Variants of a minibinder against a HigA family antidote protein

The surface covered by the binder was a set of helices and adjoining loops, bearing both nonpolar and charged side chains, on a HigA family addiction module antidote protein from Pseudomonadota. All structures and binding outcomes here were computed, and none came from an assay.

Target sequence: MEKSDMSVFEPMRPMERCPSHPGALLDELIPATGKTKVEIANLLGISRQQLYDIIREKKPVSPAVAARLGKMFGDGAAIWLRTQAAYDAWHAEREVDVSAIPRLHAA

Starting binder, 82 residues: SKEFEKFIKKELDELREIVEKEVKDEEVKNALLTAVIALEIALRKGDLINFLIGIFDFIEAAKKKGVKKSYEKAKKILKLVQ

Co-folded model of the target and the binder:
Amino acid sequence: MEKSDMSVFEPMRPMERCPSHPGALLDELIPATGKTKVEIANLLGISRQQLYDIIREKKPVSPAVAARLGKMFGDGAAIWLRTQAAYDAWHAEREVDVSAIPRLHAA
Amino acid sequence: SKEFEKFIKKELDELREIVEKEVKDEEVKNALLTAVIALEIALRKGDLINFLIGIFDFIEAAKKKGVKKSYEKAKKILKLVQ
């Protein structure tokens, strides 16, 4: 189905649907390894609690954890950090009051 | 739509096959197959943002590793979803 030519030139707007937290990706990847969540936490060098908090979307994937996940799953830290950033941006744009922040122009 | 989802799923199945045939380095192959799994998850959830993140990351990795057929297929898939 073709879109109008104007849609090609419009800036992308944030999706109405919240993008998945990287914990959701991790939760689906772990079964494919054949290992338990406890085993994965040990291999990553993080606590079970930290792993569960990430999967339950209570804690972010930090840069350190992203590096470890990137080594474990092989495509580097970037996908983990970008996925986390998309989730955080969606929430920040809806949750942070910026009404007092002025728009500035370069003179 | 469910029809569009099925169509893209077939394209991802083909990408998986191309990766399995083209990529000889086992670690590179496993990394790219993991990336395909991430795309499948995003597709199933209707998560366009994470699908675009995943496909751009796949394309960059495929380009860096010189796996031309996988690269070209991933670019085709990106065009289909844009």

The starting binder could not be placed reliably on the target. Each variant was built on the running best, initially this sequence, and compared with it. Edits always refer to binder residues.

Variant 1. A35->Y and R44->L in helix 2 were combined with I53->V in helix 3; the old residues had no assignable partners. Relative to the running best, the predicted interaction was neither stronger nor weaker. Placement remained uncertain, and the edits were dropped.

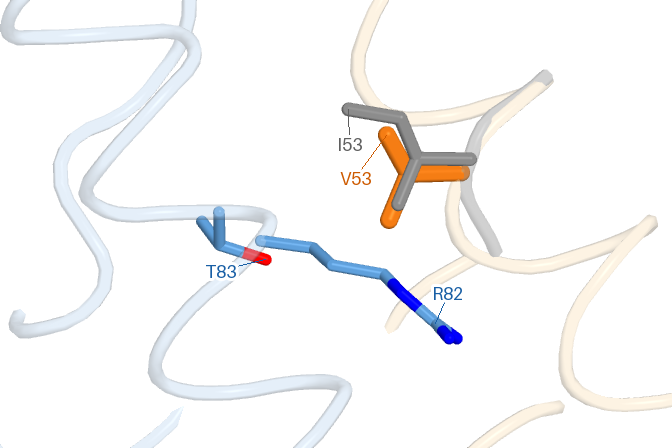
I53->V near target R82 and T83, with the old binder laid onto the new pose (old side chain gray, new orange, target residues blue). Dashes in these pictures mark polar contacts in a single prediction; the description keeps to bonds found in a majority of the models.

Variant 2. T34->I and E40->Q in helix 2 accompanied L80->A in helix 4, again at sites without known partners. Predicted binding trailed that of the running best. The variant had lost a hydroxyl, a charge and some nonpolar bulk, but no dependable interface showed which mattered.

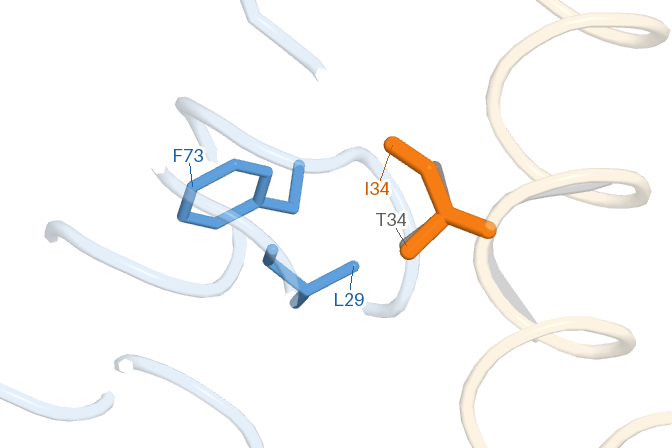
T34->I with target L29 and F73.

Variant 3. K45->L replaced a helix 2 lysine, whose contacts were unknown, with a nonpolar side chain. The predicted direction of binding was downward. L45 could not be located against the target either, leaving the loss unexplained.

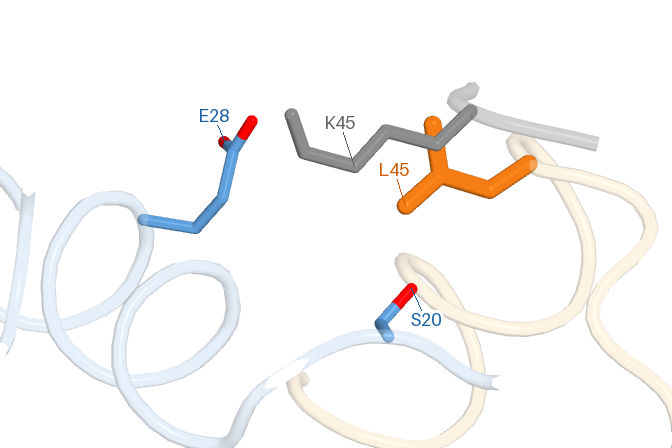
K45->L with target S20 and E28.

Variant 4. G46->A added a methyl group in the loop before helix 3, and L48->K put a charge in that helix; neither old residue had defined contacts. The edits left the modelled interaction about as strong as before. No trustworthy pose emerged, and neither was kept.

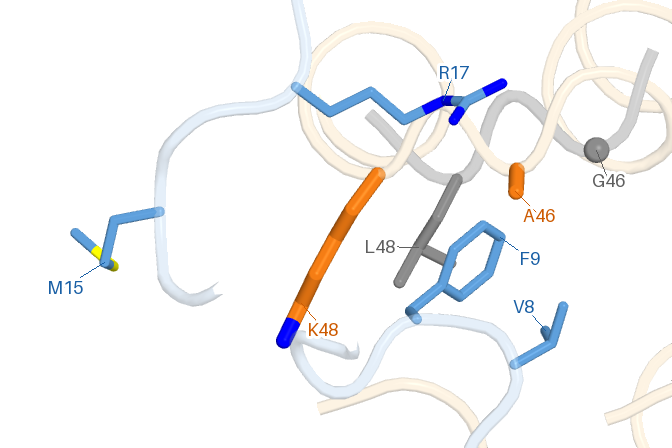
L48->K and G46->A with target V8, F9, M15 and R17.

Variant 5. K45->H in helix 2 was paired with the smaller, polar I49->S in helix 3, both at sites with undetermined partners. Predicted binding resembled that of the running best. The binder's position was still unresolved, and the starting sequence stayed.

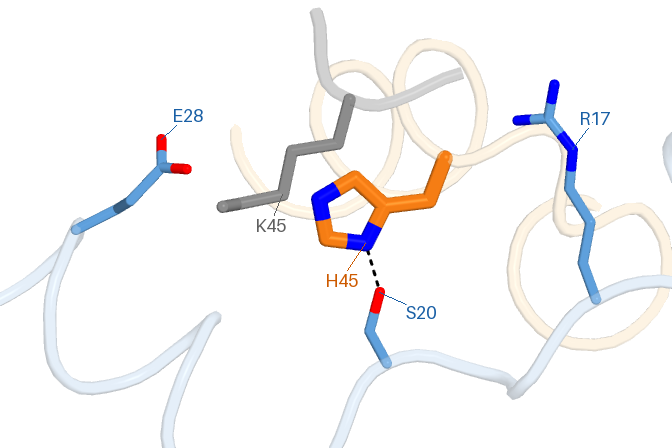
K45->H with target R17, S20 and E28.

Variant 6. K45->L, D47->E and L48->M spanned the turn from helix 2 into helix 3, where no contacts were established. Computed binding went down. The leucine had also been unfavorable alone and may have contributed, but there was no reliable pose to consult.

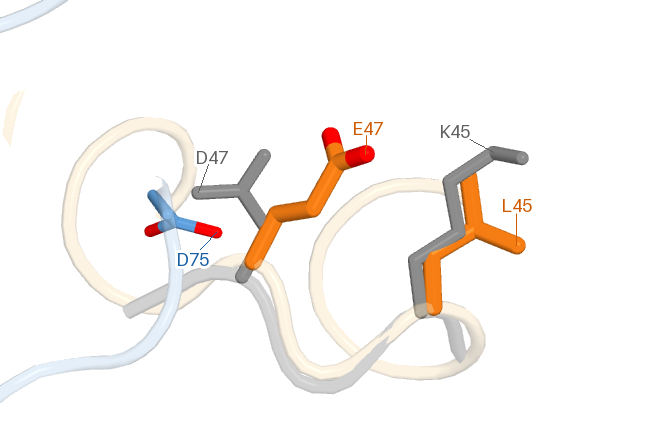
D47->E and K45->L with target D75, the old binder laid onto the new pose.

Variant 7. L52->M exchanged a helix 3 leucine of unknown contacts for a more flexible nonpolar residue. It made the predicted interaction neither stronger nor weaker. The complex remained ill defined, and leucine was retained.

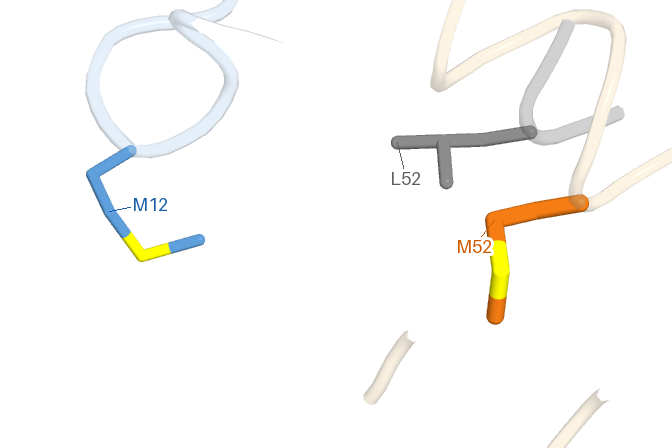
L52->M with target M12.

Variant 8. D57->L removed an acid from helix 3 that had no identifiable partner. Predicted binding surpassed that of the running best. A credible pose appeared, with L57 resting against target A78, I79 and R82. Leucine probably suited this largely nonpolar patch, where burying a carboxylate would be costly. The edit was carried forward.

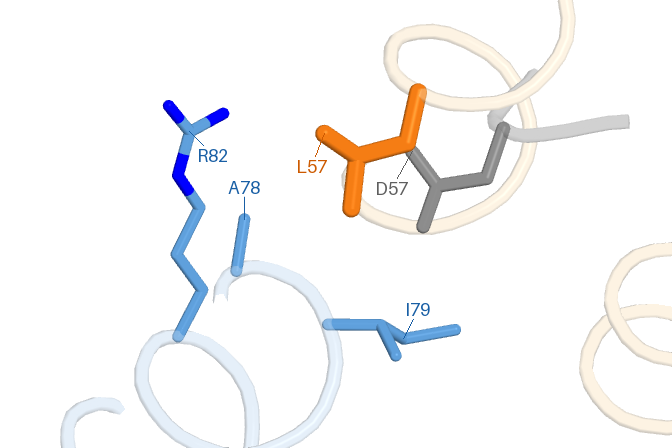
D57->L with target A78, I79 and R82.

Variant 9. L48->Y and G54->A both lay in helix 3, where L48 had no consistent partner and G54 grazed target I79. The predicted direction of binding was upward. Y48 lay against target M12, P14 and M15, while A54 still only grazed I79. Binder F4, F7 and F51 picked up target P11, F9 and M12, respectively, and binder I49 lost P14. The broad ring plausibly gave the target's N-terminal loop a surface to settle on, although alanine may have helped by steadying the helix. Both edits were kept.

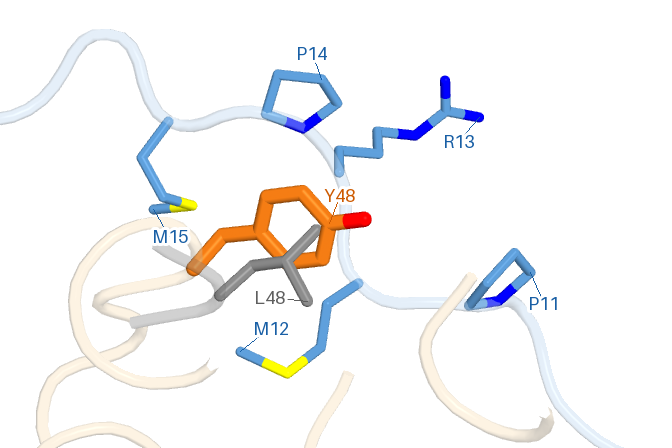
L48->Y with target P11, M12, R13, P14 and M15.

Variant 10. Q82->M changed the binder's last residue, which had brushed target P11. The modelled interaction became weaker. M82 found no lasting partner, and binder F4 and F7 lost target P11 and F9. Glutamine may have helped indirectly to hold that loop in place, and it stayed.

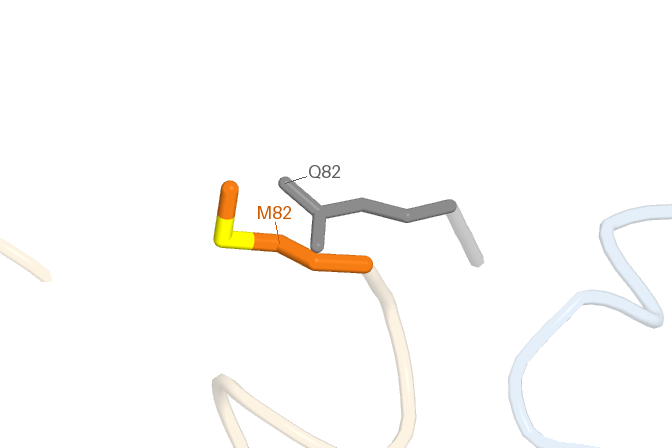
Q82->M, with no target residue close enough to be drawn.

Variant 11. L57->D restored the original acid in place of a leucine touching target A78 and I79. Predicted binding fell short of the running best. D57 kept I79 but lost A78 and sat near target D75, while binder F4 lost target P11. Repulsion between the carboxylates and poorer nonpolar packing were the likely costs.

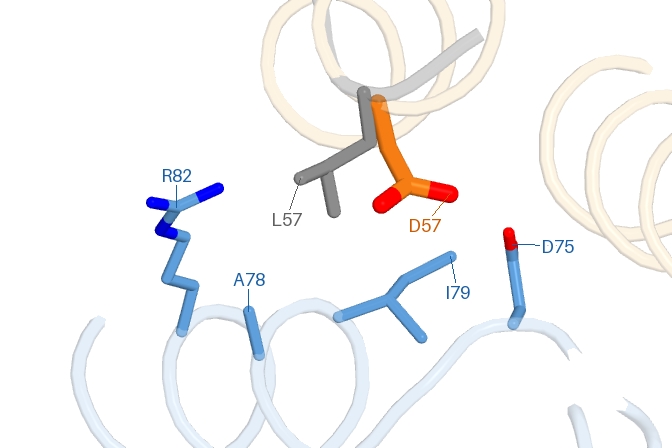
L57->D with target D75, A78, I79 and R82.

Variant 12. L57->M offered a longer, unbranched side chain where leucine met target A78 and I79. Computed binding declined. M57 reached the same residues, but the pose shifted. Binder F4 traded target F9 and P11 for V8, binder L43 rather than F7 met target F9, and binder S1 formed a backbone hydrogen bond to target S7. Nonpolar character alone seemed insufficient, with leucine's shape probably fitting better, so L57 remained.

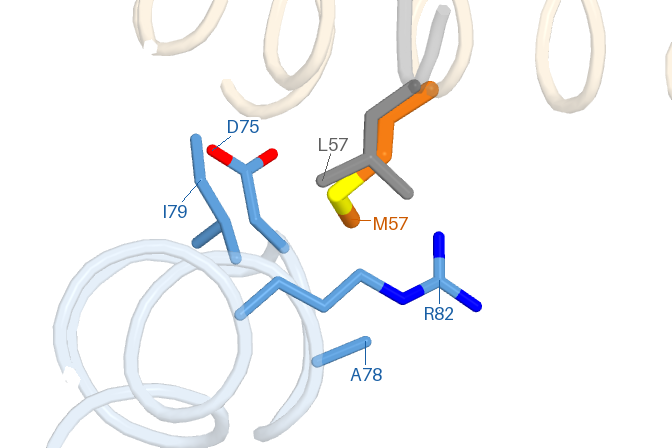
L57->M with target D75, A78, I79 and R82.

Variant 13. D47->P and N50->D altered the start of helix 3 and its preceding loop. D47 had touched target P19 and hydrogen-bonded to target S20, including its backbone, which N50 also bonded. The predicted interaction became far weaker. The binder could no longer be placed reliably. Proline lacks aspartate's polar group, and aspartate cannot donate hydrogen bonds as asparagine does, so either edit could have undone the S20 anchor.

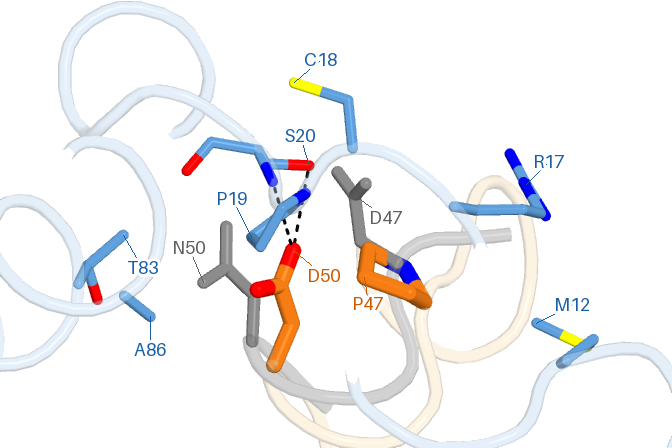
D47->P and N50->D with target M12, R17, C18, P19, S20, T83 and A86.

Variant 14. A35->Y enlarged a helix 2 residue that had no persistent contact with the target. Predicted binding far surpassed that of the running best. Y35 lay against target D75 and I79 and hydrogen-bonded to D75, and binder I37 gained target E28. The ring probably filled space beyond alanine's reach while its hydroxyl served the acid. The edit was kept. In variant 1 it had brought no evident benefit, perhaps because of its companion edits or the lack of a settled pose.

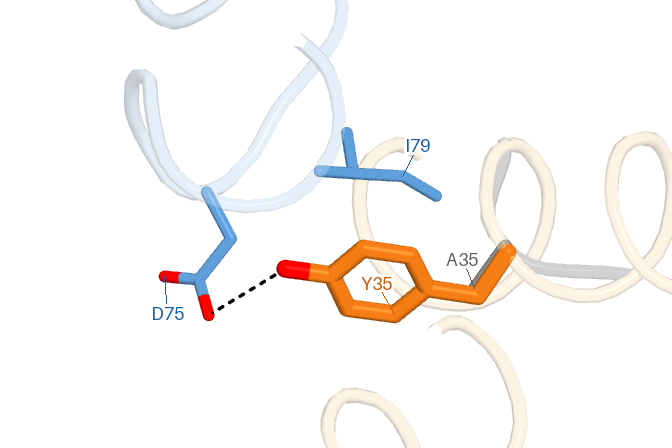
A35->Y with target D75 and I79.

Variant 15. Y35->F removed the hydroxyl bonded to target D75, and F51->Y added one to the helix 3 ring touching target M12. The predicted direction of binding was downward. Both rings kept their neighbors, but the D75 hydrogen bond vanished. That loss was a plausible cause, though a polar group beside M12 could also have hurt. Y35 and F51 stayed.

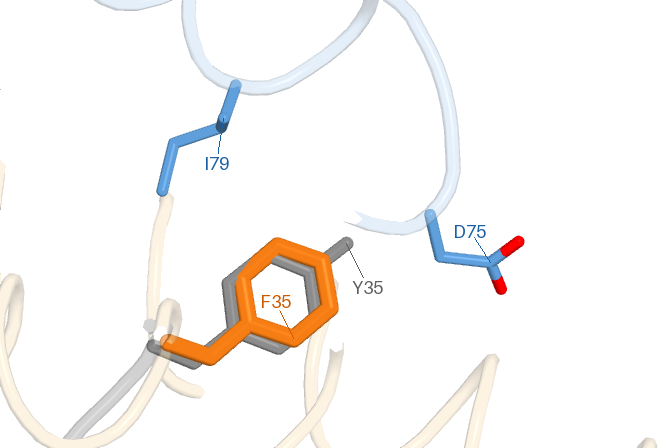
Y35->F with target D75 and I79.

Variant 16. N30->T and A31->G in helix 2 were combined with F56->D in helix 3. N30 had skimmed target F73, A31 had rested on target G74 and D75, and F56 had lacked a regular partner. The modelled interaction became stronger. T30 sat more fully against F73, G31 only lightly met F73, G74 and D75, and D56 formed a salt bridge with target R82. The charge pair and threonine's packing could each have helped, but no edit was tested alone. All three were carried forward.

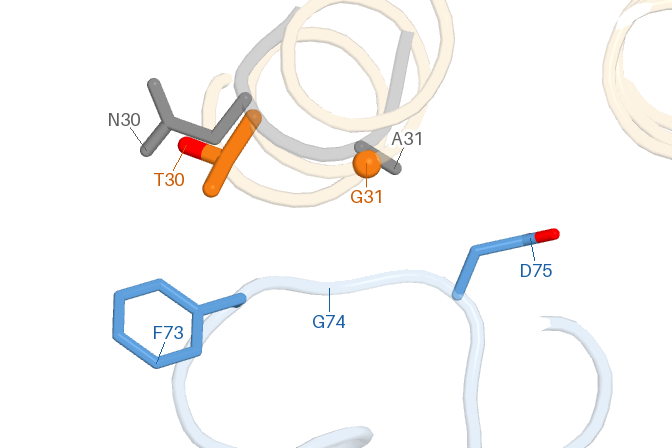
A31->G and N30->T with target F73, G74 and D75.

Variant 17. R44->F replaced a helix 2 arginine that formed a salt bridge with target E28. Predicted binding resembled that of the running best. F44 had no stable partner, and binder F4 and Y48 lost target E10 and R13. The contacts did not explain why this cost so little, though the salt bridge appeared dispensable. R44 stayed.

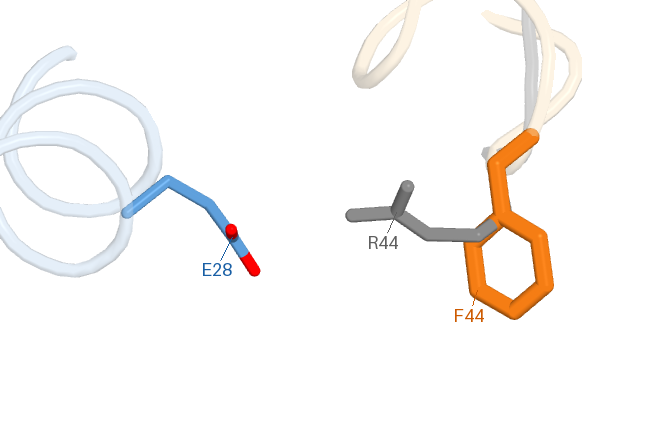
R44->F with target E28.

Variant 16 was the best overall, carrying N30->T, A31->G, A35->Y, L48->Y, G54->A, F56->D and D57->L. It had a confidently modelled interface and was predicted to bind far better than the start.

Final binder: SKEFEKFIKKELDELREIVEKEVKDEEVKTGLLTYVIALEIALRKGDYINFLIAIDLFIEAAKKKGVKKSYEKAKKILKLVQ

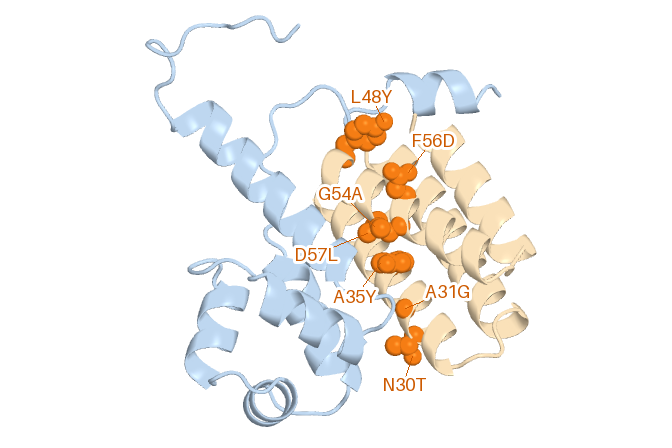
The whole final complex, with the target pale blue, the binder pale orange and side chains that differ from the start as orange spheres.

The predictions favored covering the patch around target I79 from two helices, with leucine at binder 57 and tyrosine at 35, its hydroxyl reaching target D75. Aromatic side chains at binder 4, 48 and 51 met the loop around target M12, and D47 and N50 supplied hydrogen bonds to target S20. Binder T34, I37, A38 and I41, none edited alone, covered the surface around target L25 and L29. An acid at 56 facing target R82, with T30 and G31 near target F73, was favored as a set, whereas the R44 salt bridge seemed optional. The predictions argued against aspartate or methionine at 57, methionine at 82, D47->P with N50->D, and Y35->F with F51->Y.